Scientist: Which surface does this nanobody cover on its target, tRNA 2-thiouridine synthesizing protein A from Rhodospirillaceae?

The target sequence is: MTATDPPNADRTADRVLDARDLRCPLPVLRARKVLVGMEAGAVLEVCANDPASVEDFRRFCEQGAADLVAQHAEGDGLYRHWLRRRPA

The starting nanobody is: QVQLVETGGGLVQAGGSLRLSCAASGSTLSDYPVGWFRQAPGKEREFVATIFWGGSRTYYADSVKGRFTISRDNGKNMVYLQMHSLKPEDTAIYYCAADDEFIVKTPKDAAYWGQGTQVTVSS

Here is the predicted structure of the unmutated complex.
């Protein structure tokens, strides 16, 4: 059971990065820089409007850079990605 | 250089209402994520509410949900915090804060801060 506000699923994040005006590969590069400065286990939400970000963040996490907690397409061209900083 | 100025604070009885305003000088707030924080005496600044860029998406601290509403008027370069059903526990200095990259949910997310406006709620 999640306590979220409509019209979004407000999943918990420690920081939220606005990457809406960035195109591939910039959302991933920016997220990597932010994650390095976060504590292990902390969650970064990245907001992007580039549809390529969906596959880019999936690959980013598959390569071991962070844990992919969730991804959500809002339906208005906004994509939200939750990334967990891995333990050192 | 961005300067933020809060207005609208004051003394109000419990159950009353106030509207706080946040204005920018030297720059526009229209593309900035903006949030409100408050700091009661002897406590750390705590998150109150934030408003996303375009659209009407907002996020509130649990303690103010249903009582406070954050909104923006980009044509006037203003962000507002409408407060209803005020309680003595809402007494604090209220700060608006902004950043060009982060949705403002914690103090470290914000690059720009106002000097604050005092809200005092008497019982």
């Amino acid at each position: 059971m999640t306590a979220t506000d409509p019209p979004n699923a407000d999943r918990t994040a420690d920081r939220v990065l606005d990457a809406r005006d960035l195109r591939c590969p910039l959302p991933v590069l920016r997220a990597r820089k932010v994650l390095v400065g976060m504590e292990a286990g902390a969650v970064l939400e990245v907001c992007a409007n580039d549809p390529a970000s969906v596959e880019d963040f999936r690959r980013f996490c598959e390569q071991g850079a962070a844990d992919l907690v969730a991804q959500h397409a809002e339906g208005d061209g906004l994509y939200r990605h939750w990334l967990r900083r891995r333990p050192a | 250089q961005v300067q933020l100025v809060e207005t609208g604070g004051g003394l109000v009885q419990a159950g009353g209402s106030l509207r706080l305003s946040c204005a920018a000088s030297g720059s526009t707030l229209s593309d900035y994520p903006v949030g409100w924080f408050r700091q009661a005496p002897g406590k750390e600044r705590e998150f109150v509410a934030t408003i996303f860029w375009g659209g009407s998406r907002t996020y509130y601290a649990d303690s103010v949900k249903g009582r406070f509403t954050i909104s923006r008027d980009n044509g006037k370069n203003m962000v507002y915090l409408q407060m209803h059903s005020l309680k003595p526990e809402d007494t604090a200095i209220y700060y608006c804060a902004a950043d060009d990259e982060f949705i403002v949910k914690t103090p470290k997310d914000a690059a720009y801060w106002g000097q604050g406006t005092q809200v005092t709620v008497s019982s």

Colleague: It covers mainly the target strand from R15 to D18, along with R20 in the following loop, C47 and R80 on other strands, and the helical residues R30 and V34. Both chains are numbered sequentially, with no antibody numbering scheme. The structures and binding changes all come from computation, not measurement.

Scientist: What happens with I103→M in the nanobody's CDR3?

Colleague: I103 lies against target V16, and their backbones share a hydrogen bond. Methionine is expected to reduce affinity. This design has no reliable pose, so contacts cannot explain the loss, though a flexible chain may support backbone pairing less well than branched isoleucine.

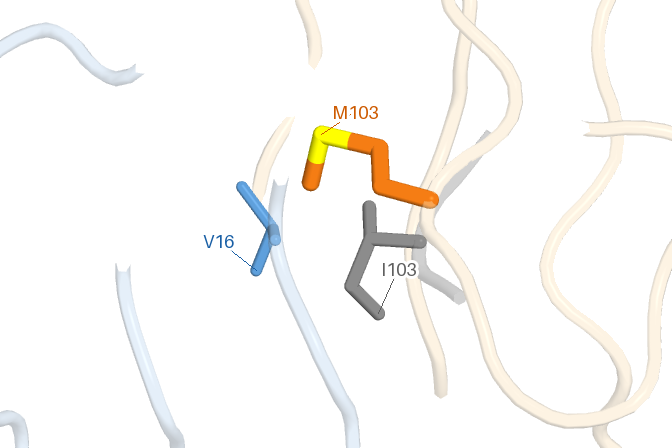
I103→M beside target V16, with the old side chain gray, the new one orange and target residues blue. Dashes in these pictures mark polar contacts in a single prediction; the description keeps to bonds found in a majority of the models.

Scientist: In CDR2, R57 rests against target R80, another positive residue. What about R57→Q?

Colleague: That mutation is expected to reduce affinity sharply. Glutamine removes the like-charge pairing, but the nanobody's placement becomes uncertain. Perhaps arginine's reach or charge is useful on a surface that also carries acidic residues.

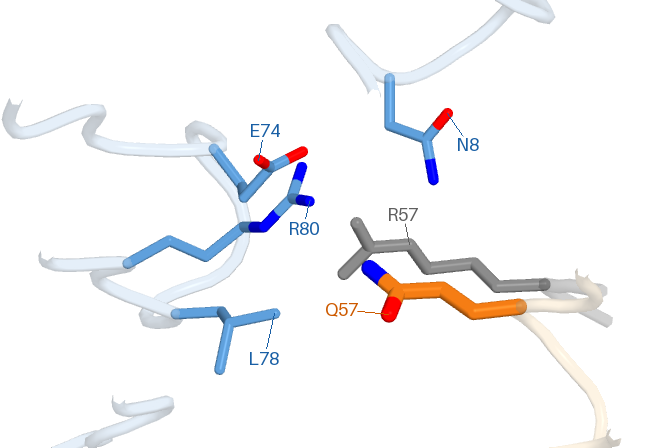
R57→Q laid onto the earlier pose, near target E74, L78 and R80.

Scientist: And D109→Q in CDR3, where aspartate forms a salt bridge with target R15?

Colleague: A large reduction in affinity is expected. No dependable pose emerges, so I can only suggest that a longer, neutral side chain suits this spot poorly.

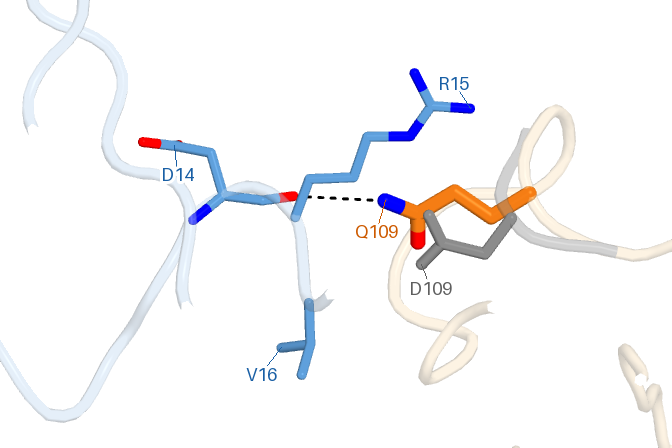
D109→Q with target D14, R15 and V16.

Scientist: What does F102→R do in the same loop?

Colleague: The F102 ring sits among target R15, L17 and V34. Replacing it is expected to reduce affinity greatly. The new arrangement is unresolved, but a positive charge is probably unwelcome beside two hydrophobic residues and another arginine.

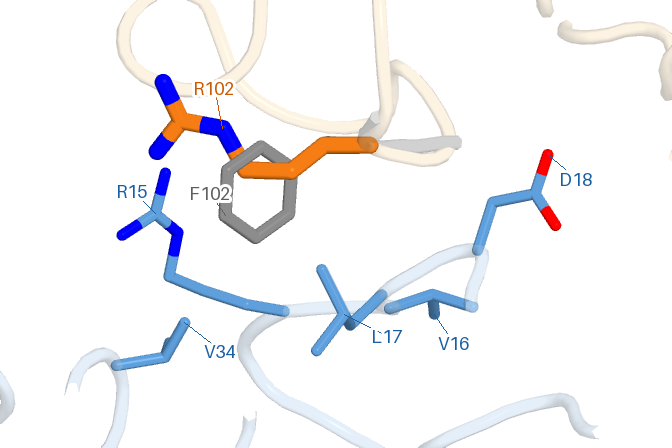
F102→R laid onto the earlier pose, among target R15, L17 and V34.

Scientist: Still on the starting design, P33 in CDR1 makes no consistent contact with the target. How does P33→N fare?

Colleague: It is expected to enhance affinity, making this the best design so far. N33 hydrogen-bonds to target D18 and R20, and the nanobody shifts. Its F52 now meets R20, while its W53 trades packing against target D18 and C47 for a hydrogen bond to D18 and a backbone hydrogen bond with R20. The likely advantage is that an amide can both donate and accept hydrogen bonds, which proline's side chain cannot.

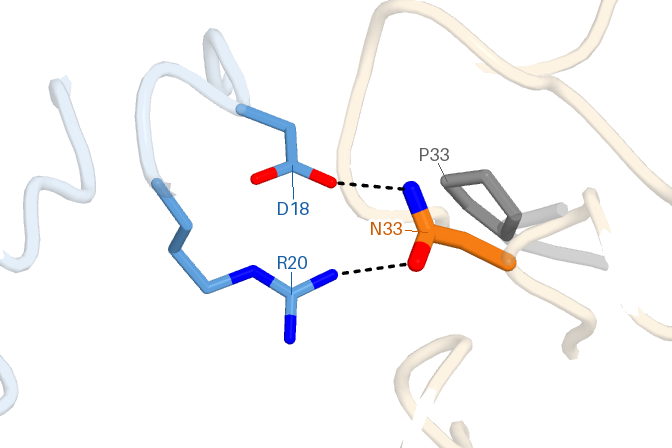
P33→N with target D18 and R20.

Scientist: Keeping N33, what about W53→K in CDR2?

Colleague: Besides making those hydrogen bonds, W53 now leans on target R20 and D21. Lysine is expected to enhance affinity, so it is carried forward too. K53 retains only the backbone hydrogen bond with R20, so the contacts do not explain the gain. A positive charge may suit the neighborhood of the target's acidic D18 and D21.

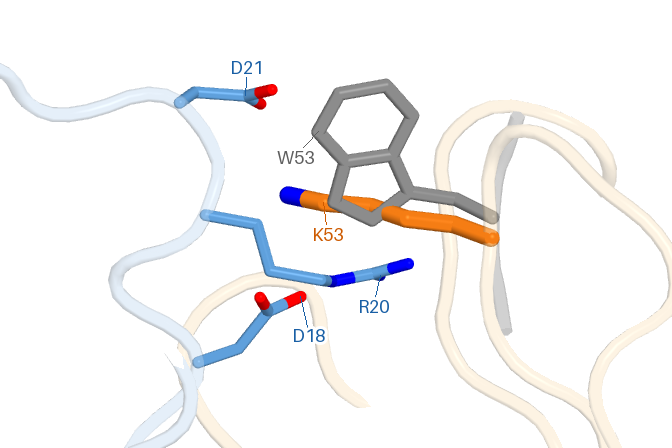
W53→K near target D18, R20 and D21.

Scientist: With N33 and K53 in place, F102 touches target R15, V16, L17 and V34. What follows from F102→L?

Colleague: Affinity is expected to be much reduced. Leucine reaches only L17 and V34. The pose moves, and the nanobody loses both N33 hydrogen bonds and a salt bridge that its R57 has by now formed with target D76. Hydrophobicity alone seems insufficient, and the broad ring may help position the whole nanobody.

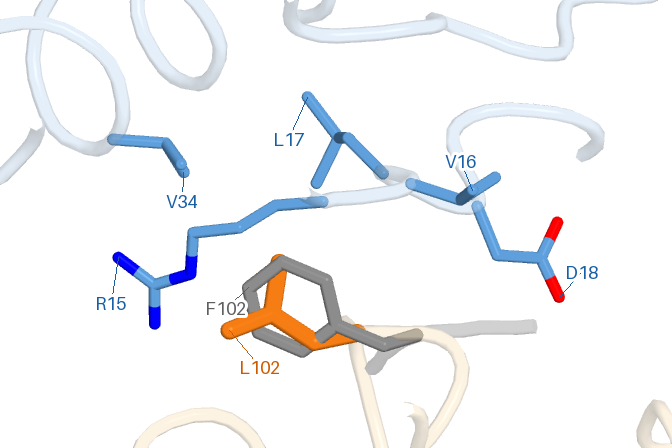
F102→L among target R15, V16, L17 and V34.

Scientist: What about I103→K, given that isoleucine here touches target D18 as well as V16?

Colleague: This design is expected to reduce affinity substantially. Lysine keeps the backbone bond and packing with V16 but forms no salt bridge with D18. Although nanobody K53 gains one with target D21, N33 loses its bond to target R20, and F102 and K105 come away from target V16. Isoleucine's compact, nonpolar shape probably helps seat the loop.

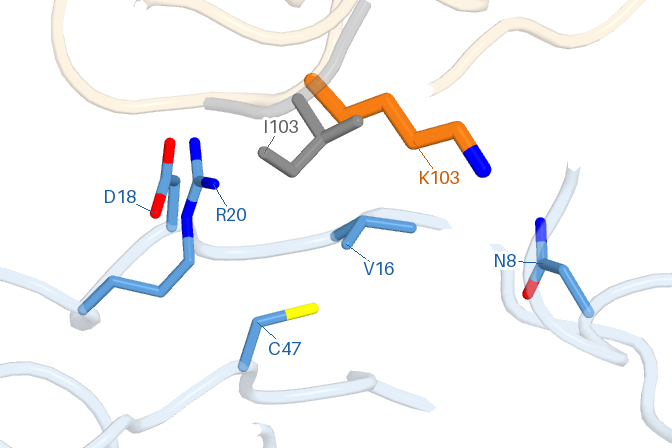
I103→K near target V16, D18 and R20.

Scientist: In CDR2, F52 lies against target R20. What does F52→S give?

Colleague: The expected result is a steep reduction in affinity. Serine has no lasting contact, the pose changes, and nanobody N33 loses both hydrogen bonds. R57 switches its salt bridge from target D76 to E45 and approaches the target's positive R80. The ring may normally hold R20 where N33 can reach it.

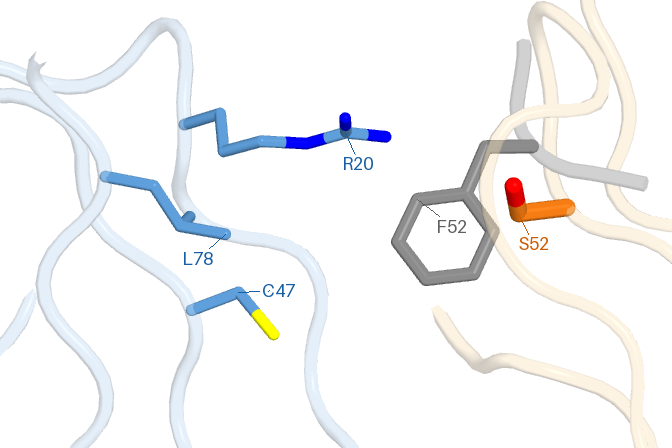
F52→S with target R20, C47 and L78.

Scientist: T106 in CDR3 only grazes target A13 and D14. And T106→N?

Colleague: Enhanced affinity is expected, and N106 joins N33 and K53 in the best design so far. Asparagine hydrogen-bonds to the backbones of A13 and D14 and rests against D14, while nanobody D109 gains packing against target R15. The amide probably reaches backbone groups that threonine's shorter side chain cannot.

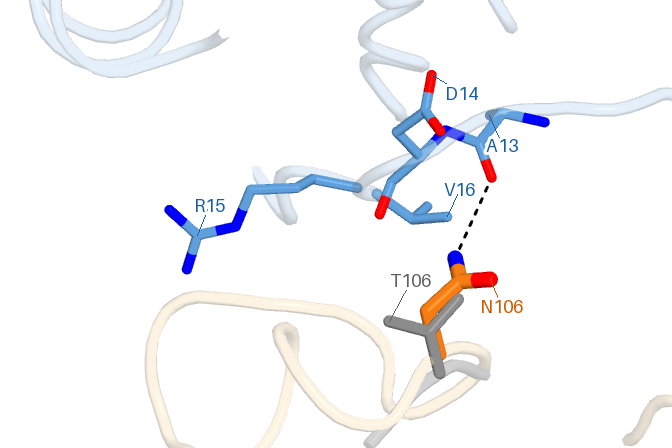
T106→N beside target A13, D14 and R15.

Scientist: On that design, what if F52→I changes the ring beside target R20?

Colleague: That is expected to reduce affinity markedly. Isoleucine still touches R20, and nanobody D109 trades packing for a salt bridge with target R15. However, N106 loses its bond to target A13, and K105 leaves target V16. A flat aromatic face may suit arginine's planar, charged end better than a branched chain does.

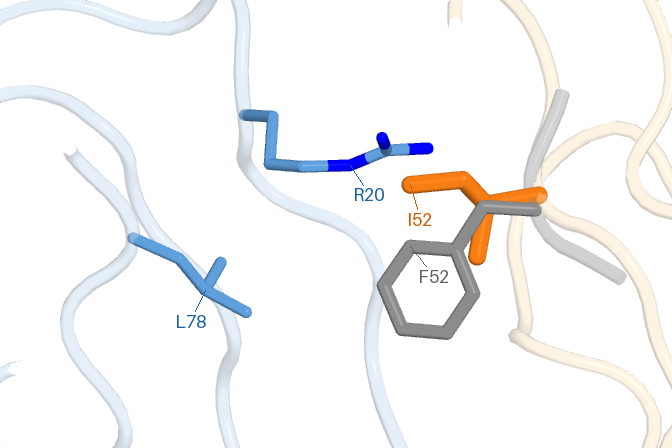
F52→I with target R20 and L78.

Scientist: How does I103→K fare now that N106 is present?

Colleague: I103 still contacts target V16 and D18, and lysine is again expected to reduce affinity heavily. The backbone bond survives, but the D18 contact goes, along with both of nanobody N33's hydrogen bonds and F102's contact with V16. The extra anchoring from N106 apparently cannot make up for isoleucine's packing.

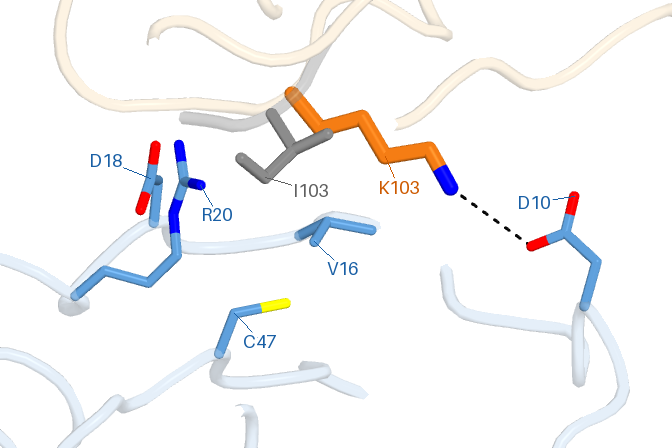
I103→K with target V16, D18, R20 and C47.

Scientist: Its CDR3 neighbor V104 has no regular partner on the target. What about V104→I?

Colleague: The mutation is expected to reduce affinity. Isoleucine finds no partner either. Nanobody D109 gains a salt bridge with target R15 but loses its packing there and its hydrogen bond to the backbone of target V16. The effect looks indirect, perhaps through the shape of the loop.

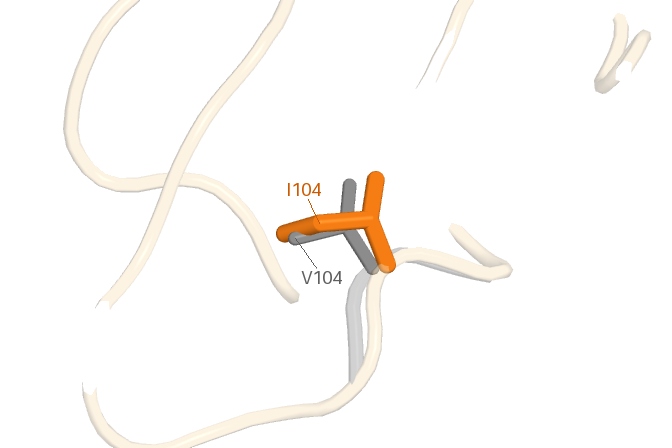
V104→I, with no target residue close enough to be drawn.

Scientist: What does N106→R do, replacing the amide that bonds to the backbones of target A13 and D14?

Colleague: Here affinity is expected to be greatly reduced. Arginine touches D14 and forms a salt bridge with it, but both backbone bonds disappear, as does nanobody N33's bond to target R20. This site seems to reward well-placed hydrogen bonds more than an added charge pair.

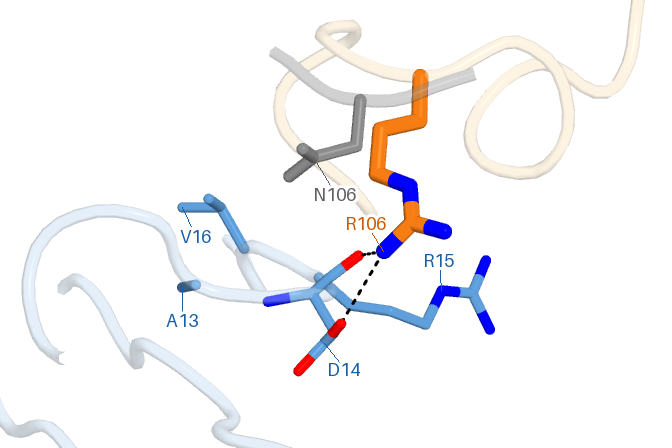
N106→R beside target A13, D14 and R15.

Scientist: And F102→I, at the ring's site among target R15, V16, L17 and V34?

Colleague: Isoleucine is expected to reduce affinity severely. It touches all four residues, yet nanobody N33 loses both hydrogen bonds and K105 loses contact with V16. Reaching the same neighbors presumably does not reproduce the ring's fit, which agrees with the leucine and arginine results.

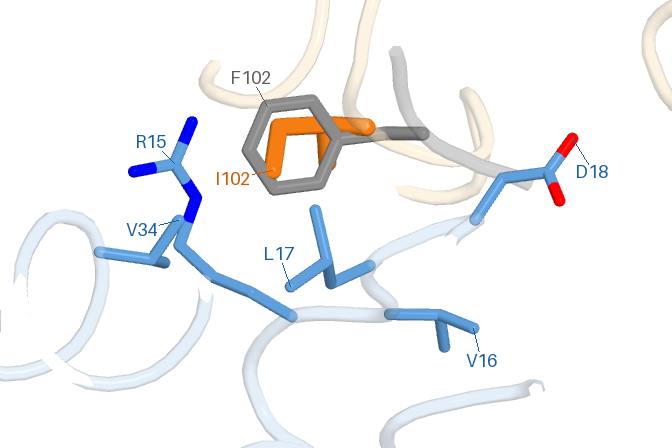
F102→I among target R15, V16, L17 and V34.

Scientist: What about I103→T, where the nanobody lies over target V16 and D18?

Colleague: A much reduced affinity is expected. Threonine preserves both contacts and the backbone bond, although nanobody N33 loses its bond to target R20. The local contacts explain little. Since threonine is branched but smaller and polar, and methionine is nonpolar but unbranched, the position may need both shape and hydrophobic bulk.

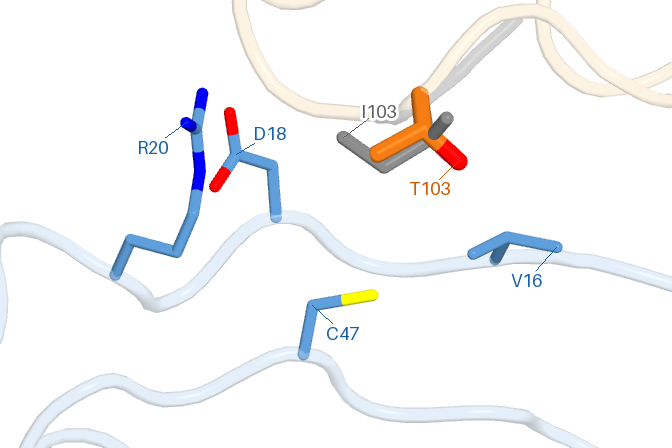
I103→T near target V16, D18 and R20.

Scientist: How does F52→S behave in the design carrying N106?

Colleague: F52 still rests on target R20, and removing its ring is expected to reduce affinity sharply here too. Serine only brushes R20. Nanobody S56 picks up a hydrogen bond to that arginine, but N33 loses its own, and R57 loses its salt bridge with target D76. The new polar contact appears to be a poor substitute for the ring.

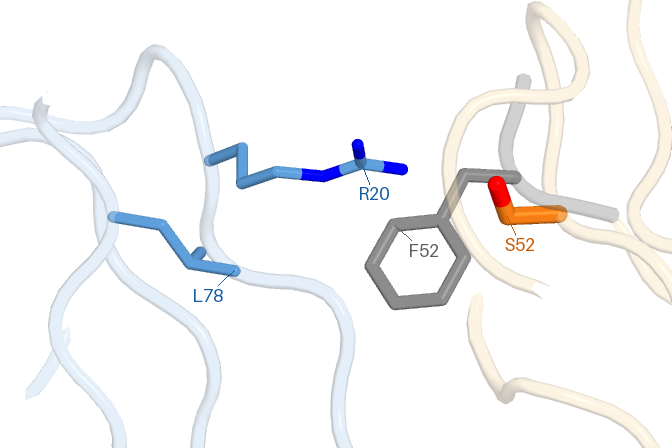
F52→S beside target R20 and L78.

Scientist: And F52→T at that same contact with target R20?

Colleague: It is expected to reduce affinity by a wide margin. Threonine does lie against R20, but once more nanobody S56 gains a hydrogen bond to it while N33 loses one. Taken with serine and isoleucine, this suggests that the size or aromatic character of phenylalanine matters.

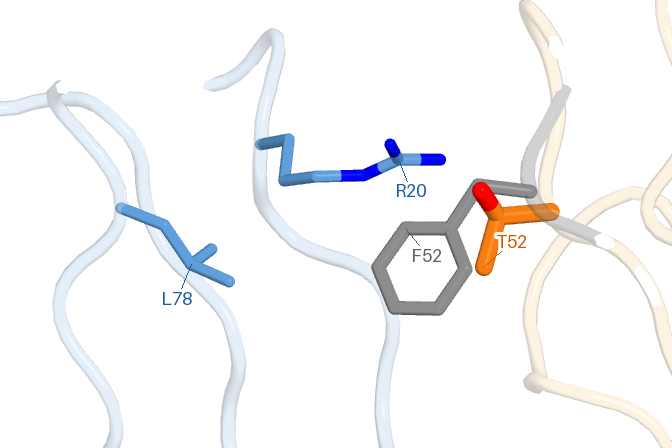
F52→T beside target R20 and L78.

Scientist: D109 in CDR3 touches target R15 and hydrogen-bonds to the backbone of V16. What does D109→N do?

Colleague: Asparagine is expected to reduce affinity. It keeps both contacts and adds a hydrogen bond to R15, but nanobody N33 and N106 lose their bonds to target R20 and A13, respectively. As with glutamine, losing the negative charge near R15 may be the cost, even without a steady salt bridge to break.

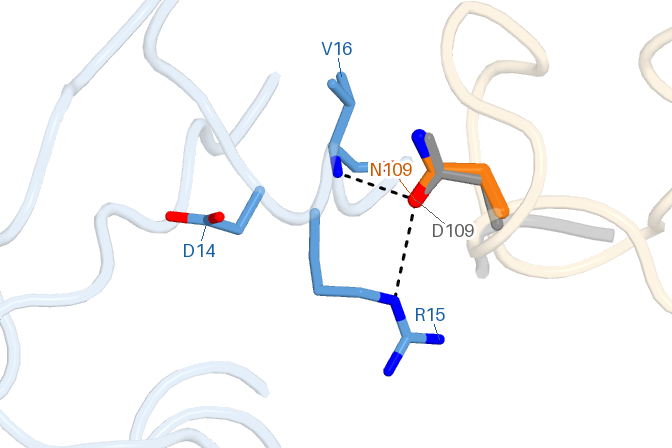
D109→N with target D14, R15 and V16.

Scientist: Which design is best overall?

Colleague: The one combining P33→N, W53→K and T106→N. It is expected to enhance affinity greatly over the start, and its interface is predicted with confidence.

Its sequence is: QVQLVETGGGLVQAGGSLRLSCAASGSTLSDYNVGWFRQAPGKEREFVATIFKGGSRTYYADSVKGRFTISRDNGKNMVYLQMHSLKPEDTAIYYCAADDEFIVKNPKDAAYWGQGTQVTVSS

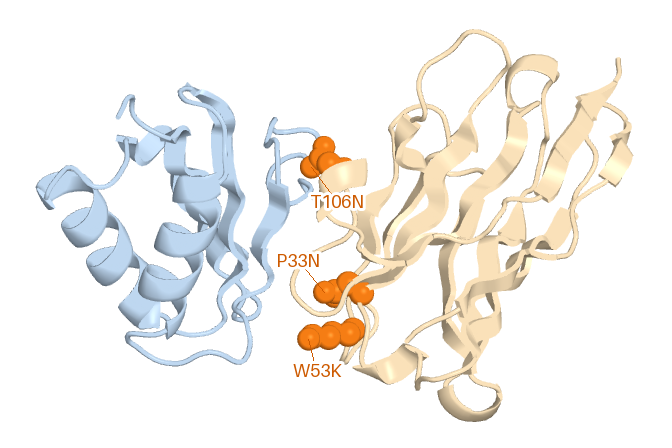
The whole final complex, with the target pale blue, the nanobody pale orange and the side chains changed by P33→N, W53→K and T106→N as orange spheres.

Scientist: So what does this target want from a binder?

Colleague: The predictions favor a CDR3 that pairs with the target's strand, backbone to backbone, through E101 with target D18 and I103 with target V16. E101 also forms a salt bridge with target R30. Around that pairing, they favor an aromatic ring at 102, a branched hydrophobic side chain at 103, an amide at 106 for the backbones of target A13 and D14, and aspartate at 109 near target R15.

In the other loops, they favor asparagine at 33 to bridge target D18 and R20, phenylalanine at 52 against R20, lysine over tryptophan at 53, and arginine at 57 to pair with target D76.

They disfavor replacing either phenylalanine ring, putting flexible or polar side chains at 103, enlarging 104, neutralizing 57 or 109, and trading the backbone bonds at 106 for a salt bridge. Many mutations with lower predicted affinity keep their local contacts while disturbing N33's hydrogen bonds, so each change is best judged across the whole interface.